Researcher: The target is the Gll2364 protein from Gloeobacter: MVSSATASPAEQIVVQIAARLGIPQSVAVSAAGVAFQFLSRQLEAGTFDTLMERFPAARGWIEQALVTEKQKEESSFLGGMVGKVAGAVGGLGGVGAAAQLFARLGQVGVPADKLDNFVPTFSNVLQENLPADLFQVIKGKLPGI

The starting minibinder is: VDESDSAIEAVIEVFEDMFADFMDELKDASDGDDDDDDDDEELAEALRILRSISRILYRIVAN

The two are predicted to dock like this:
Amino acid sequence: MVSSATASPAEQIVVQIAARLGIPQSVAVSAAGVAFQFLSRQLEAGTFDTLMERFPAARGWIEQALVTEKQKEESSFLGGMVGKVAGAVGGLGGVGAAAQLFARLGQVGVPADKLDNFVPTFSNVLQENLPADLFQVIKGKLPGI
Amino acid sequence: VDESDSAIEAVIEVFEDMFADFMDELKDASDGDDDDDDDDEELAEALRILRSISRILYRIVAN
Repeated sequence: MVSSATASPAEQIVVQIAARLGIPQSVAVSAAGVAFQFLSRQLEAGTFDTLMERFPAARGWIEQALVTEKQKEESSFLGGMVGKVAGAVGGLGGVGAAAQLFARLGQVGVPADKLDNFVPTFSNVLQENLPADLFQVIKGKLPGI
Repeated sequence: VDESDSAIEAVIEVFEDMFADFMDELKDASDGDDDDDDDDEELAEALRILRSISRILYRIVAN
């Protein structure tokens, strides 16, 4: 009997990220959404569409991250931080995009001491779940890898 | 590399402006000593996040 061990990619990636970083699963969902949206800006559209075919739930994660950010933006210091970073980093090139990514990760609840480990962990989880040639393209776009 | 230093400085300036704006909002929202310890912890976490981002950005530039 083949189990449904191939549960949705969202459950596999989120569970692994949460466990490896020691963060709540709700935070890992929003953080993954932030990371996939970052990739949507860095990858060619065809490559990103291929990635979404592998993780159909990822567009929902992106939407959830945006909802979380809007809620924080209305009520907290971190929400104000993302608004100013987004306004300032639009013209700053690759460093600005990286700054925006990390600021958004903090906004959705990734603790400060986990920020430098998030991208490597996300990358490793993707490597375990993607064909090698797709992963190599994605790896080249991730900051700090 | 010179662009990287300028970009990092711009990000830090944005963070400093956000801290000022947030402090003003915090005064309005917590018009009393209720939950003052929670406010200090939120500020401390925000400062830790800023410091972590700065460290990460400088590491990326060094590579």

Modeller: All structures and binding effects here are computed, not measured.

Researcher: Would the binder's F15L variant be a stronger or a weaker candidate for binding the target?

Modeller: Stronger, the prediction suggests. In the binder's first helix, F15 rests against target V85, whereas leucine only grazes target V85 and V89. In the second helix, binder E42 gains hydrogen bonds to the backbone of target F77 and L78, and binder L43 meets target M81, though some packing against target A98 and A112 is lost. The smaller side chain may let the helices settle differently. This becomes the current lead.

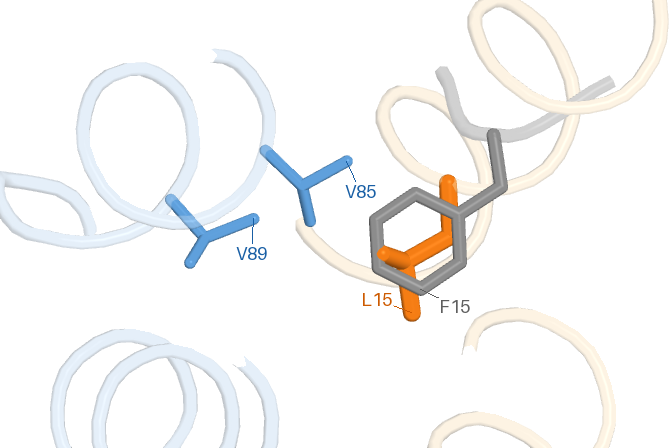
F15L beside target V85 and V89, with the old binder laid onto the new pose, the old side chain gray, the new one orange and target residues blue. Here and below, any dashes link polar atoms that lie close in one sampled model; the description keeps to bonds found in a majority of the models.

Researcher: Could S52F give the binder a tighter hold?

Modeller: No, a far looser hold is predicted. Binder S52, in the second helix, hydrogen-bonds to the backbone of target A112. Phenylalanine cannot make that bond and may be too bulky, but the variant has no reliable placement to inspect.

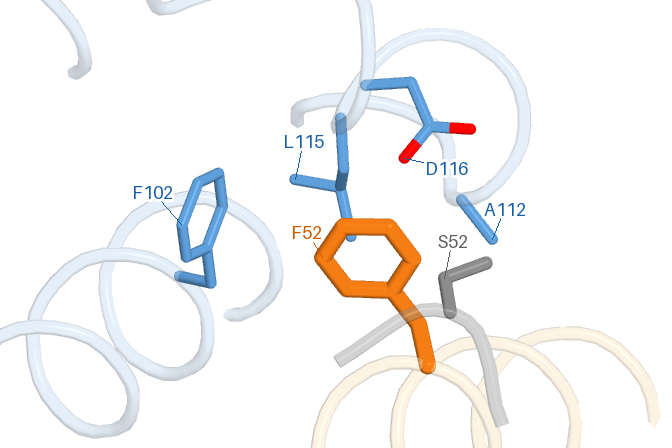
S52F with target F102, A112, L115 and D116.

Researcher: Do E45M and I60Y together hurt binding?

Modeller: Yes, they hurt predicted binding. Binder E45 touches target L78 and hydrogen-bonds to the backbone of target A112, while methionine finds no lasting partner. Binder I60 lies against target P143 and G144; tyrosine adds a backbone bond to G144 but leaves P143. Either mutation could be responsible, and neither is kept.

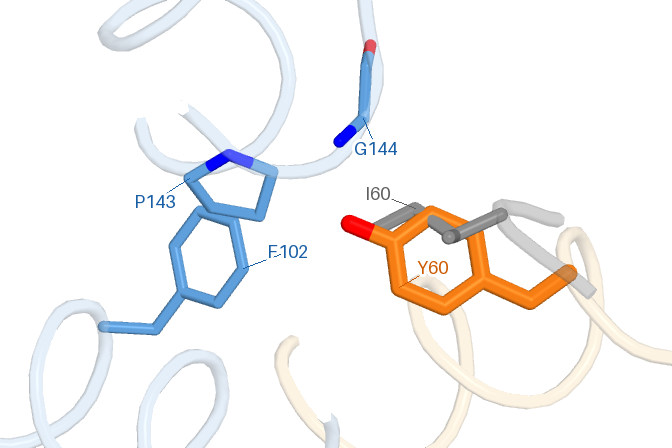
I60Y with target F102, P143 and G144.

Researcher: Does I56F push affinity up or down?

Modeller: Down, and sharply, in the prediction. Binder I56 nestles against target F102, L115 and D116. With phenylalanine, no dependable complex emerges, which suggests that the ring fits this spot poorly.

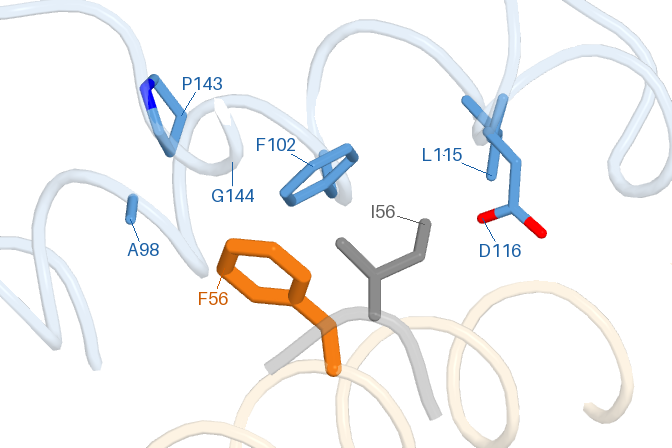
I56F amid target residues including F102, L115 and D116.

Researcher: Where does L43R belong: stronger binder, weaker binder or no change?

Modeller: No change is expected. Binder position 43 trades target M81 for F77. Binder A46 and I49 pick up target L78 and V82 respectively, while binder E42 loses its bond to L78. These shifts may cancel out, and the current lead keeps leucine.

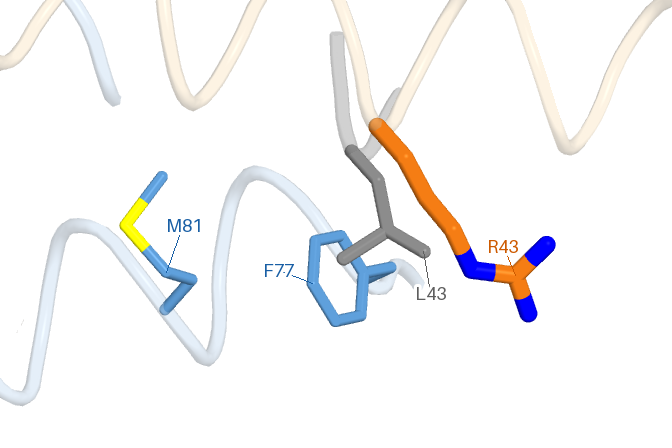
L43R with target F77 and M81.

Researcher: Briefly: I8V, F22T and S52F together, and binding?

Modeller: They greatly impair modelled binding. Binder I8 sits against target V95, and binder F22 against target M81 and V85; their smaller replacements only brush V95 and M81. Binder F52 contacts target F102, L115 and D116 in place of serine's backbone bond, and the binder shifts position. S52F is the likeliest cause, given its effect alone, though the others may contribute.

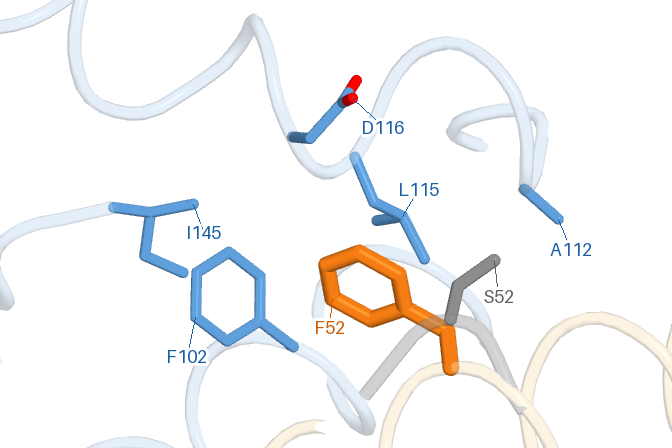
S52F with nearby target residues, including F102, A112, L115 and D116.

Researcher: Would E45K with I56V make a stronger or a weaker candidate?

Modeller: Much weaker, as computed, with no trustworthy binding arrangement. Lysine reverses the charge of a side chain that bonds to target A112, and valine shortens one that reaches target F102, L115 and D116. This step cannot separate their effects.

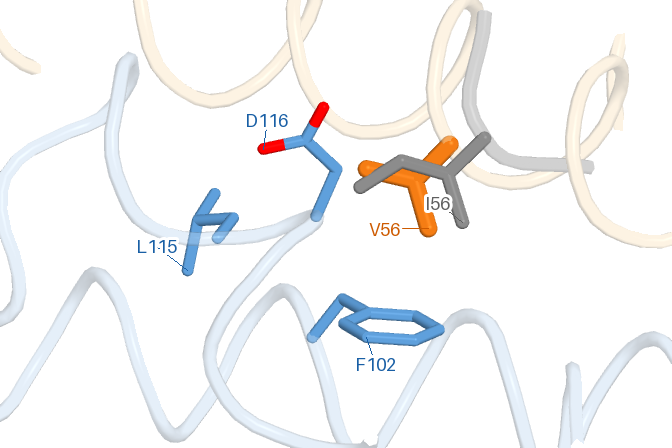
I56V with target F102, L115 and D116.

Researcher: Could E42L with S52L tighten the hold?

Modeller: No, the expected hold is far looser. Binder E42 bonds to the backbone of target F77 and L78, and binder S52 to that of target A112. Leucine side chains cannot form hydrogen bonds, a plausible explanation, although the variant's placement is too uncertain to confirm it.

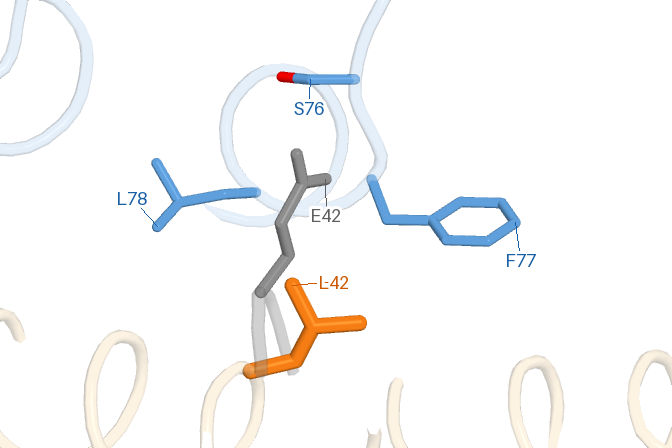
E42L beside target S76, F77 and L78, with the variant laid onto the earlier design's pose.

Researcher: Does E42L hurt binding when paired with E25R?

Modeller: Yes, the pair badly hurts predicted binding. Binder L42 still touches target F77 but gives up target L78 and both backbone bonds. Binder E25 only skims target M81, and arginine makes no stable contact here. The lost bonds seem the likelier cause, though E42L is not isolated.

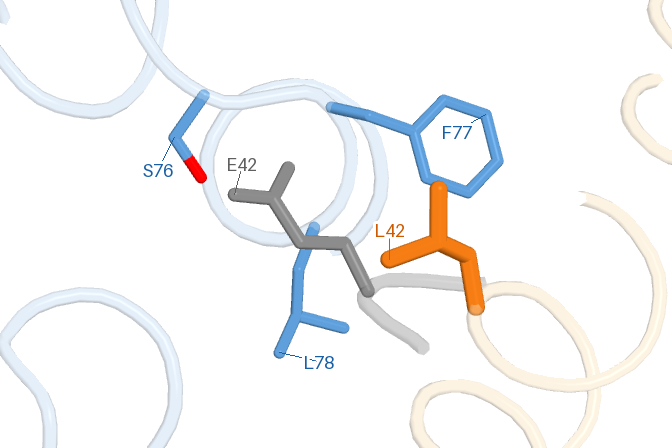
E42L with target S76, F77 and L78.

Researcher: Do I8W, F22Y and R55K move affinity up or down?

Modeller: Neither direction, by the prediction. Binder W8 still covers target V95, and binder position 55 has no persistent contact either way. Binder Y22 leaves target V85 but hydrogen-bonds to the backbone of target F77 and M81. Packing elsewhere is both gained and lost, perhaps evening out. The current lead stays.

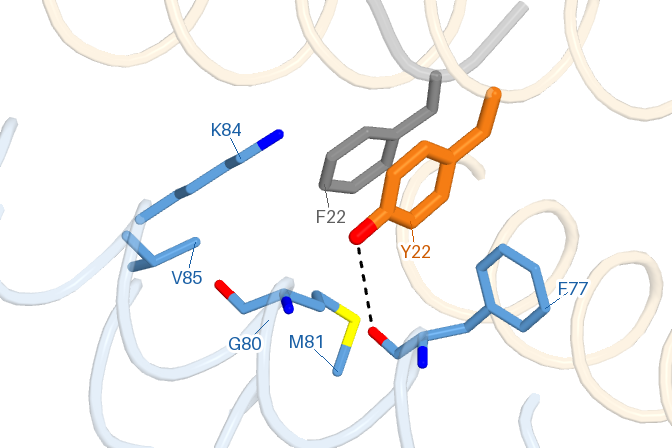
F22Y among target residues including F77, M81 and V85.

Researcher: How would you sort E42I, I49W and R59Y together: stronger, weaker or no change?

Modeller: A far weaker predicted binder, with no credible docked structure. The mutations remove the groups behind binder E42's hydrogen bonds and binder R59's salt bridge to target D116. Tryptophan may also crowd the space binder I49 fills among target L78, G106, A112 and L115. Any of these could matter.

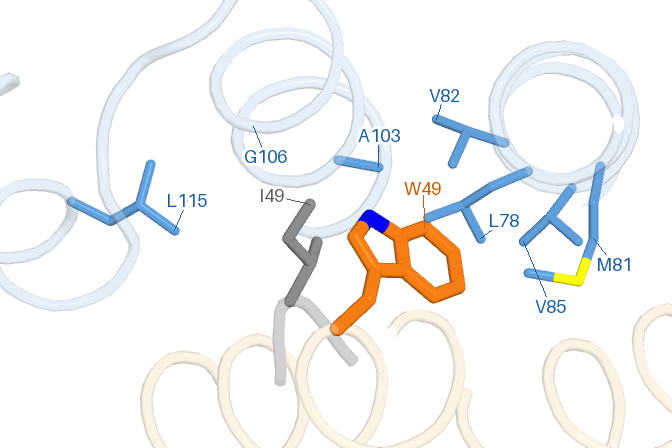
I49W among target residues including L78, V82, G106 and L115.

Researcher: In short, what does I56V alone do to binding?

Modeller: It impairs computed binding. Valine keeps target F102 and D116 but no longer reaches target L115, and binder L57 loses target V95. Isoleucine's extra carbon appears useful. The drop is smaller than when E45K accompanies it, suggesting that the lysine adds harm.

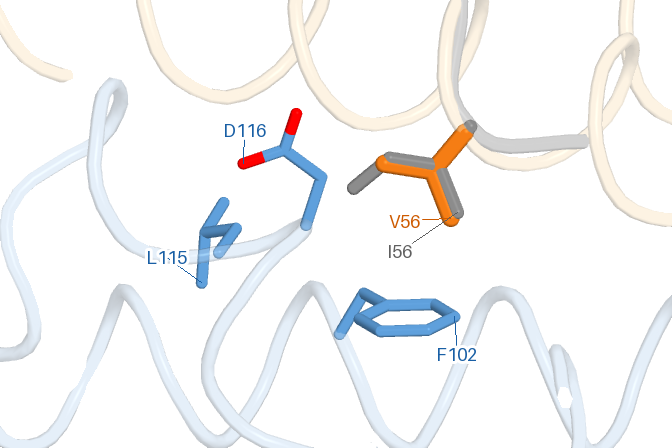
I56V beside target F102, L115 and D116.

Researcher: Would I8S be a stronger or a weaker candidate?

Modeller: Weaker, the prediction indicates. Binder I8 makes a nonpolar contact with target V95, which small, polar serine scarcely reaches. This position probably benefits from hydrophobic bulk, and the current lead keeps isoleucine.

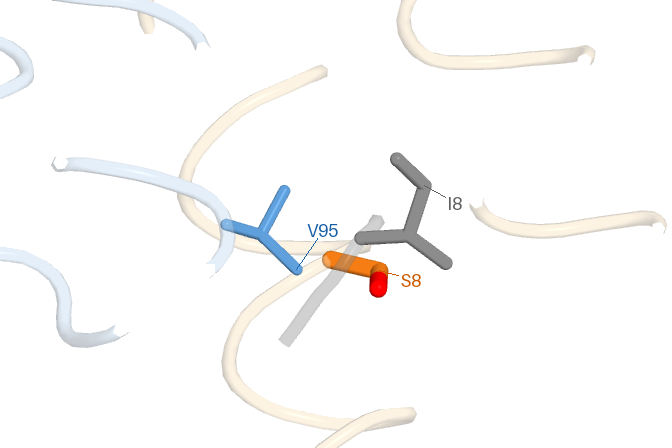
I8S with target V95.

Researcher: Could M18F with F22T give a tighter hold?

Modeller: Yes, a tighter hold is predicted. Binder F18 retains methionine's contacts with target K84 and V85 and adds target M81. Binder T22 leaves V85 and only grazes M81, while binder L43 also loses M81. The ring at 18 may take over the nonpolar patch vacated by the ring at 22, but neither mutation can be credited alone. Both join F15L in the current lead.

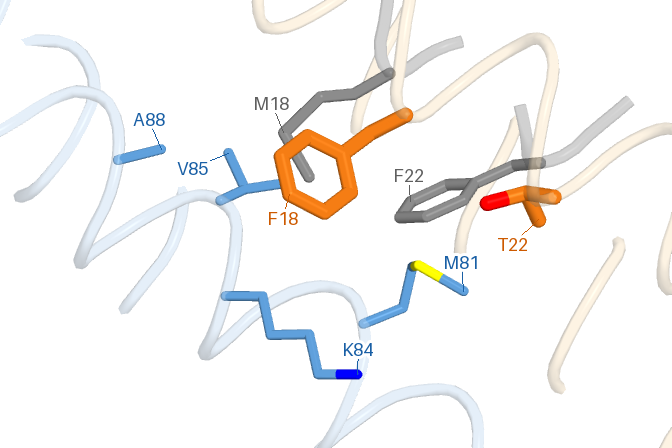
M18F and F22T with target M81, K84, V85 and A88.

Researcher: Do D39M, I53F and I56H hurt binding?

Modeller: Yes, modelled binding suffers severely, and no convincing complex forms. Binder D39 has no regular partner, but binder I53 fits against target A99, F102 and A103, and binder I56 shares F102. Putting rings at both positions may disrupt that close fit.

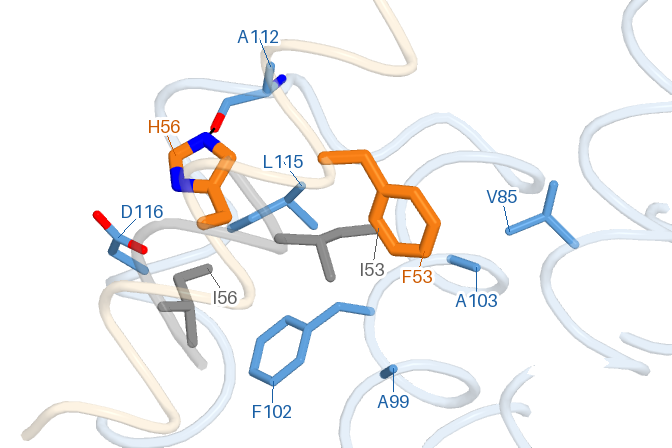
I53F and I56H amid target residues including A99, F102, A103 and L115.

Researcher: Which way do V11A and I56F together push affinity?

Modeller: Far down, as predicted, with the binder's position unresolved. Alanine trims binder V11, which touches target V89, L92 and V95. I56F alone has a similarly large effect on the earlier lead, so this step says little about V11A.

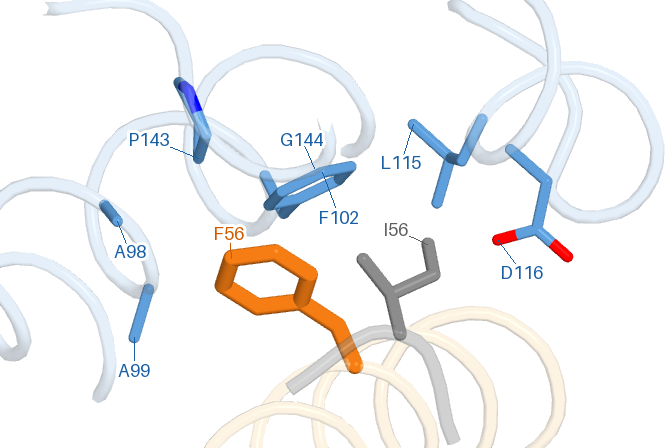
I56F with surrounding target residues, including F102, L115, D116 and P143.

Researcher: Which bin suits S4F, V11A and D40I: stronger, weaker or no change?

Modeller: A weaker binder is expected. Binder F4 gains target V95 and binder A10 gains target L92, while binder position 40 stays unengaged. However, binder A11 loses target V89 and only brushes L92 and V95. That loss may outweigh the gains, and none of the three is kept.

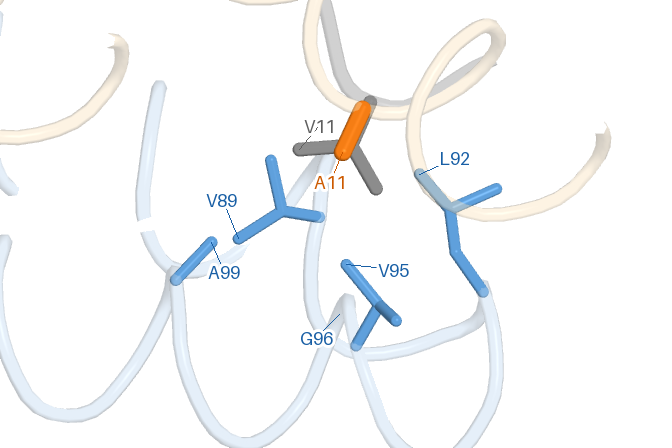
V11A near target residues including V89, L92 and V95.

Researcher: Briefly: E25R, A46T and R59K, and binding?

Modeller: They improve predicted binding. Binder position 25, previously without a lasting contact, now lays arginine against target F77. Binder A46 hardly reaches target L78, whereas threonine meets target F77 and M81. Binder K59 gives up arginine's by now faint contact with target D116. Fuller coverage of F77 may explain the gain, though no mutation is isolated. All three enter the current lead.

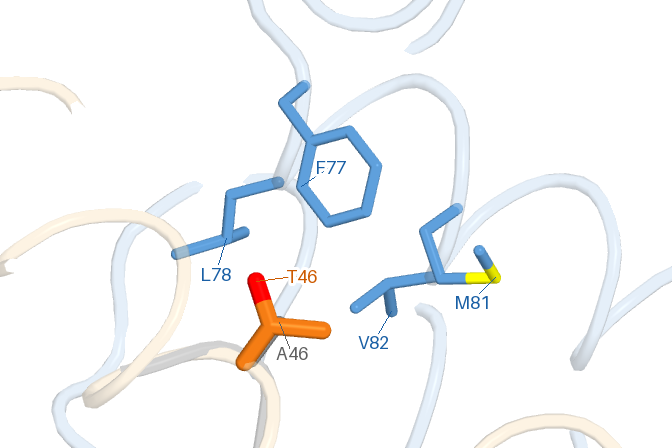
A46T with target F77, L78, M81 and V82.

Researcher: Which design is best overall?

Modeller: The one carrying F15L, M18F, F22T, E25R, A46T and R59K. It is predicted to bind far better than the start, with a confidently modelled interface. Its sequence is: VDESDSAIEAVIEVLEDFFADTMDRLKDASDGDDDDDDDDEELAETLRILRSISRILYKIVAN

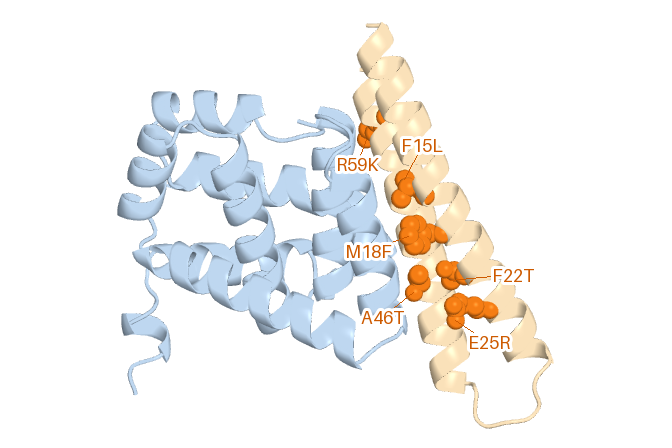
The whole final complex, with the target pale blue, the binder pale orange and side chains that differ from the start as orange spheres.

Researcher: What does this target want from a binder?

Modeller: The predictions favor two helices presenting a mostly nonpolar face, supported by hydrogen bonds to the target's backbone. On the first helix, binder I8 and V11 supply hydrophobic bulk to the patch formed by target V89, L92 and V95. Leucine is preferred to phenylalanine at binder position 15, and binder F18, paired with the smaller T22, covers target M81, K84 and V85.

On the second helix, they favor isoleucines at binder positions 49, 53, 56 and 60, running from target L78 past F102 to P143. Position 56 is the clearest case, since both smaller valine and larger phenylalanine fare worse. Binder E42, E45 and S52 are best kept as polar partners for the backbone of target F77, L78 and A112, though only position 52 has a mutation assessed alone. Binder R25 and T46 add coverage of target F77 and are favored as a set with K59.

The predictions argue against large rings at binder positions 52 and 56, and less certainly at 49 and 53. They also discourage cutting back position 8 and probably 11, or trading the backbone-bonding side chains for greasy ones, however nonpolar the surrounding surface looks.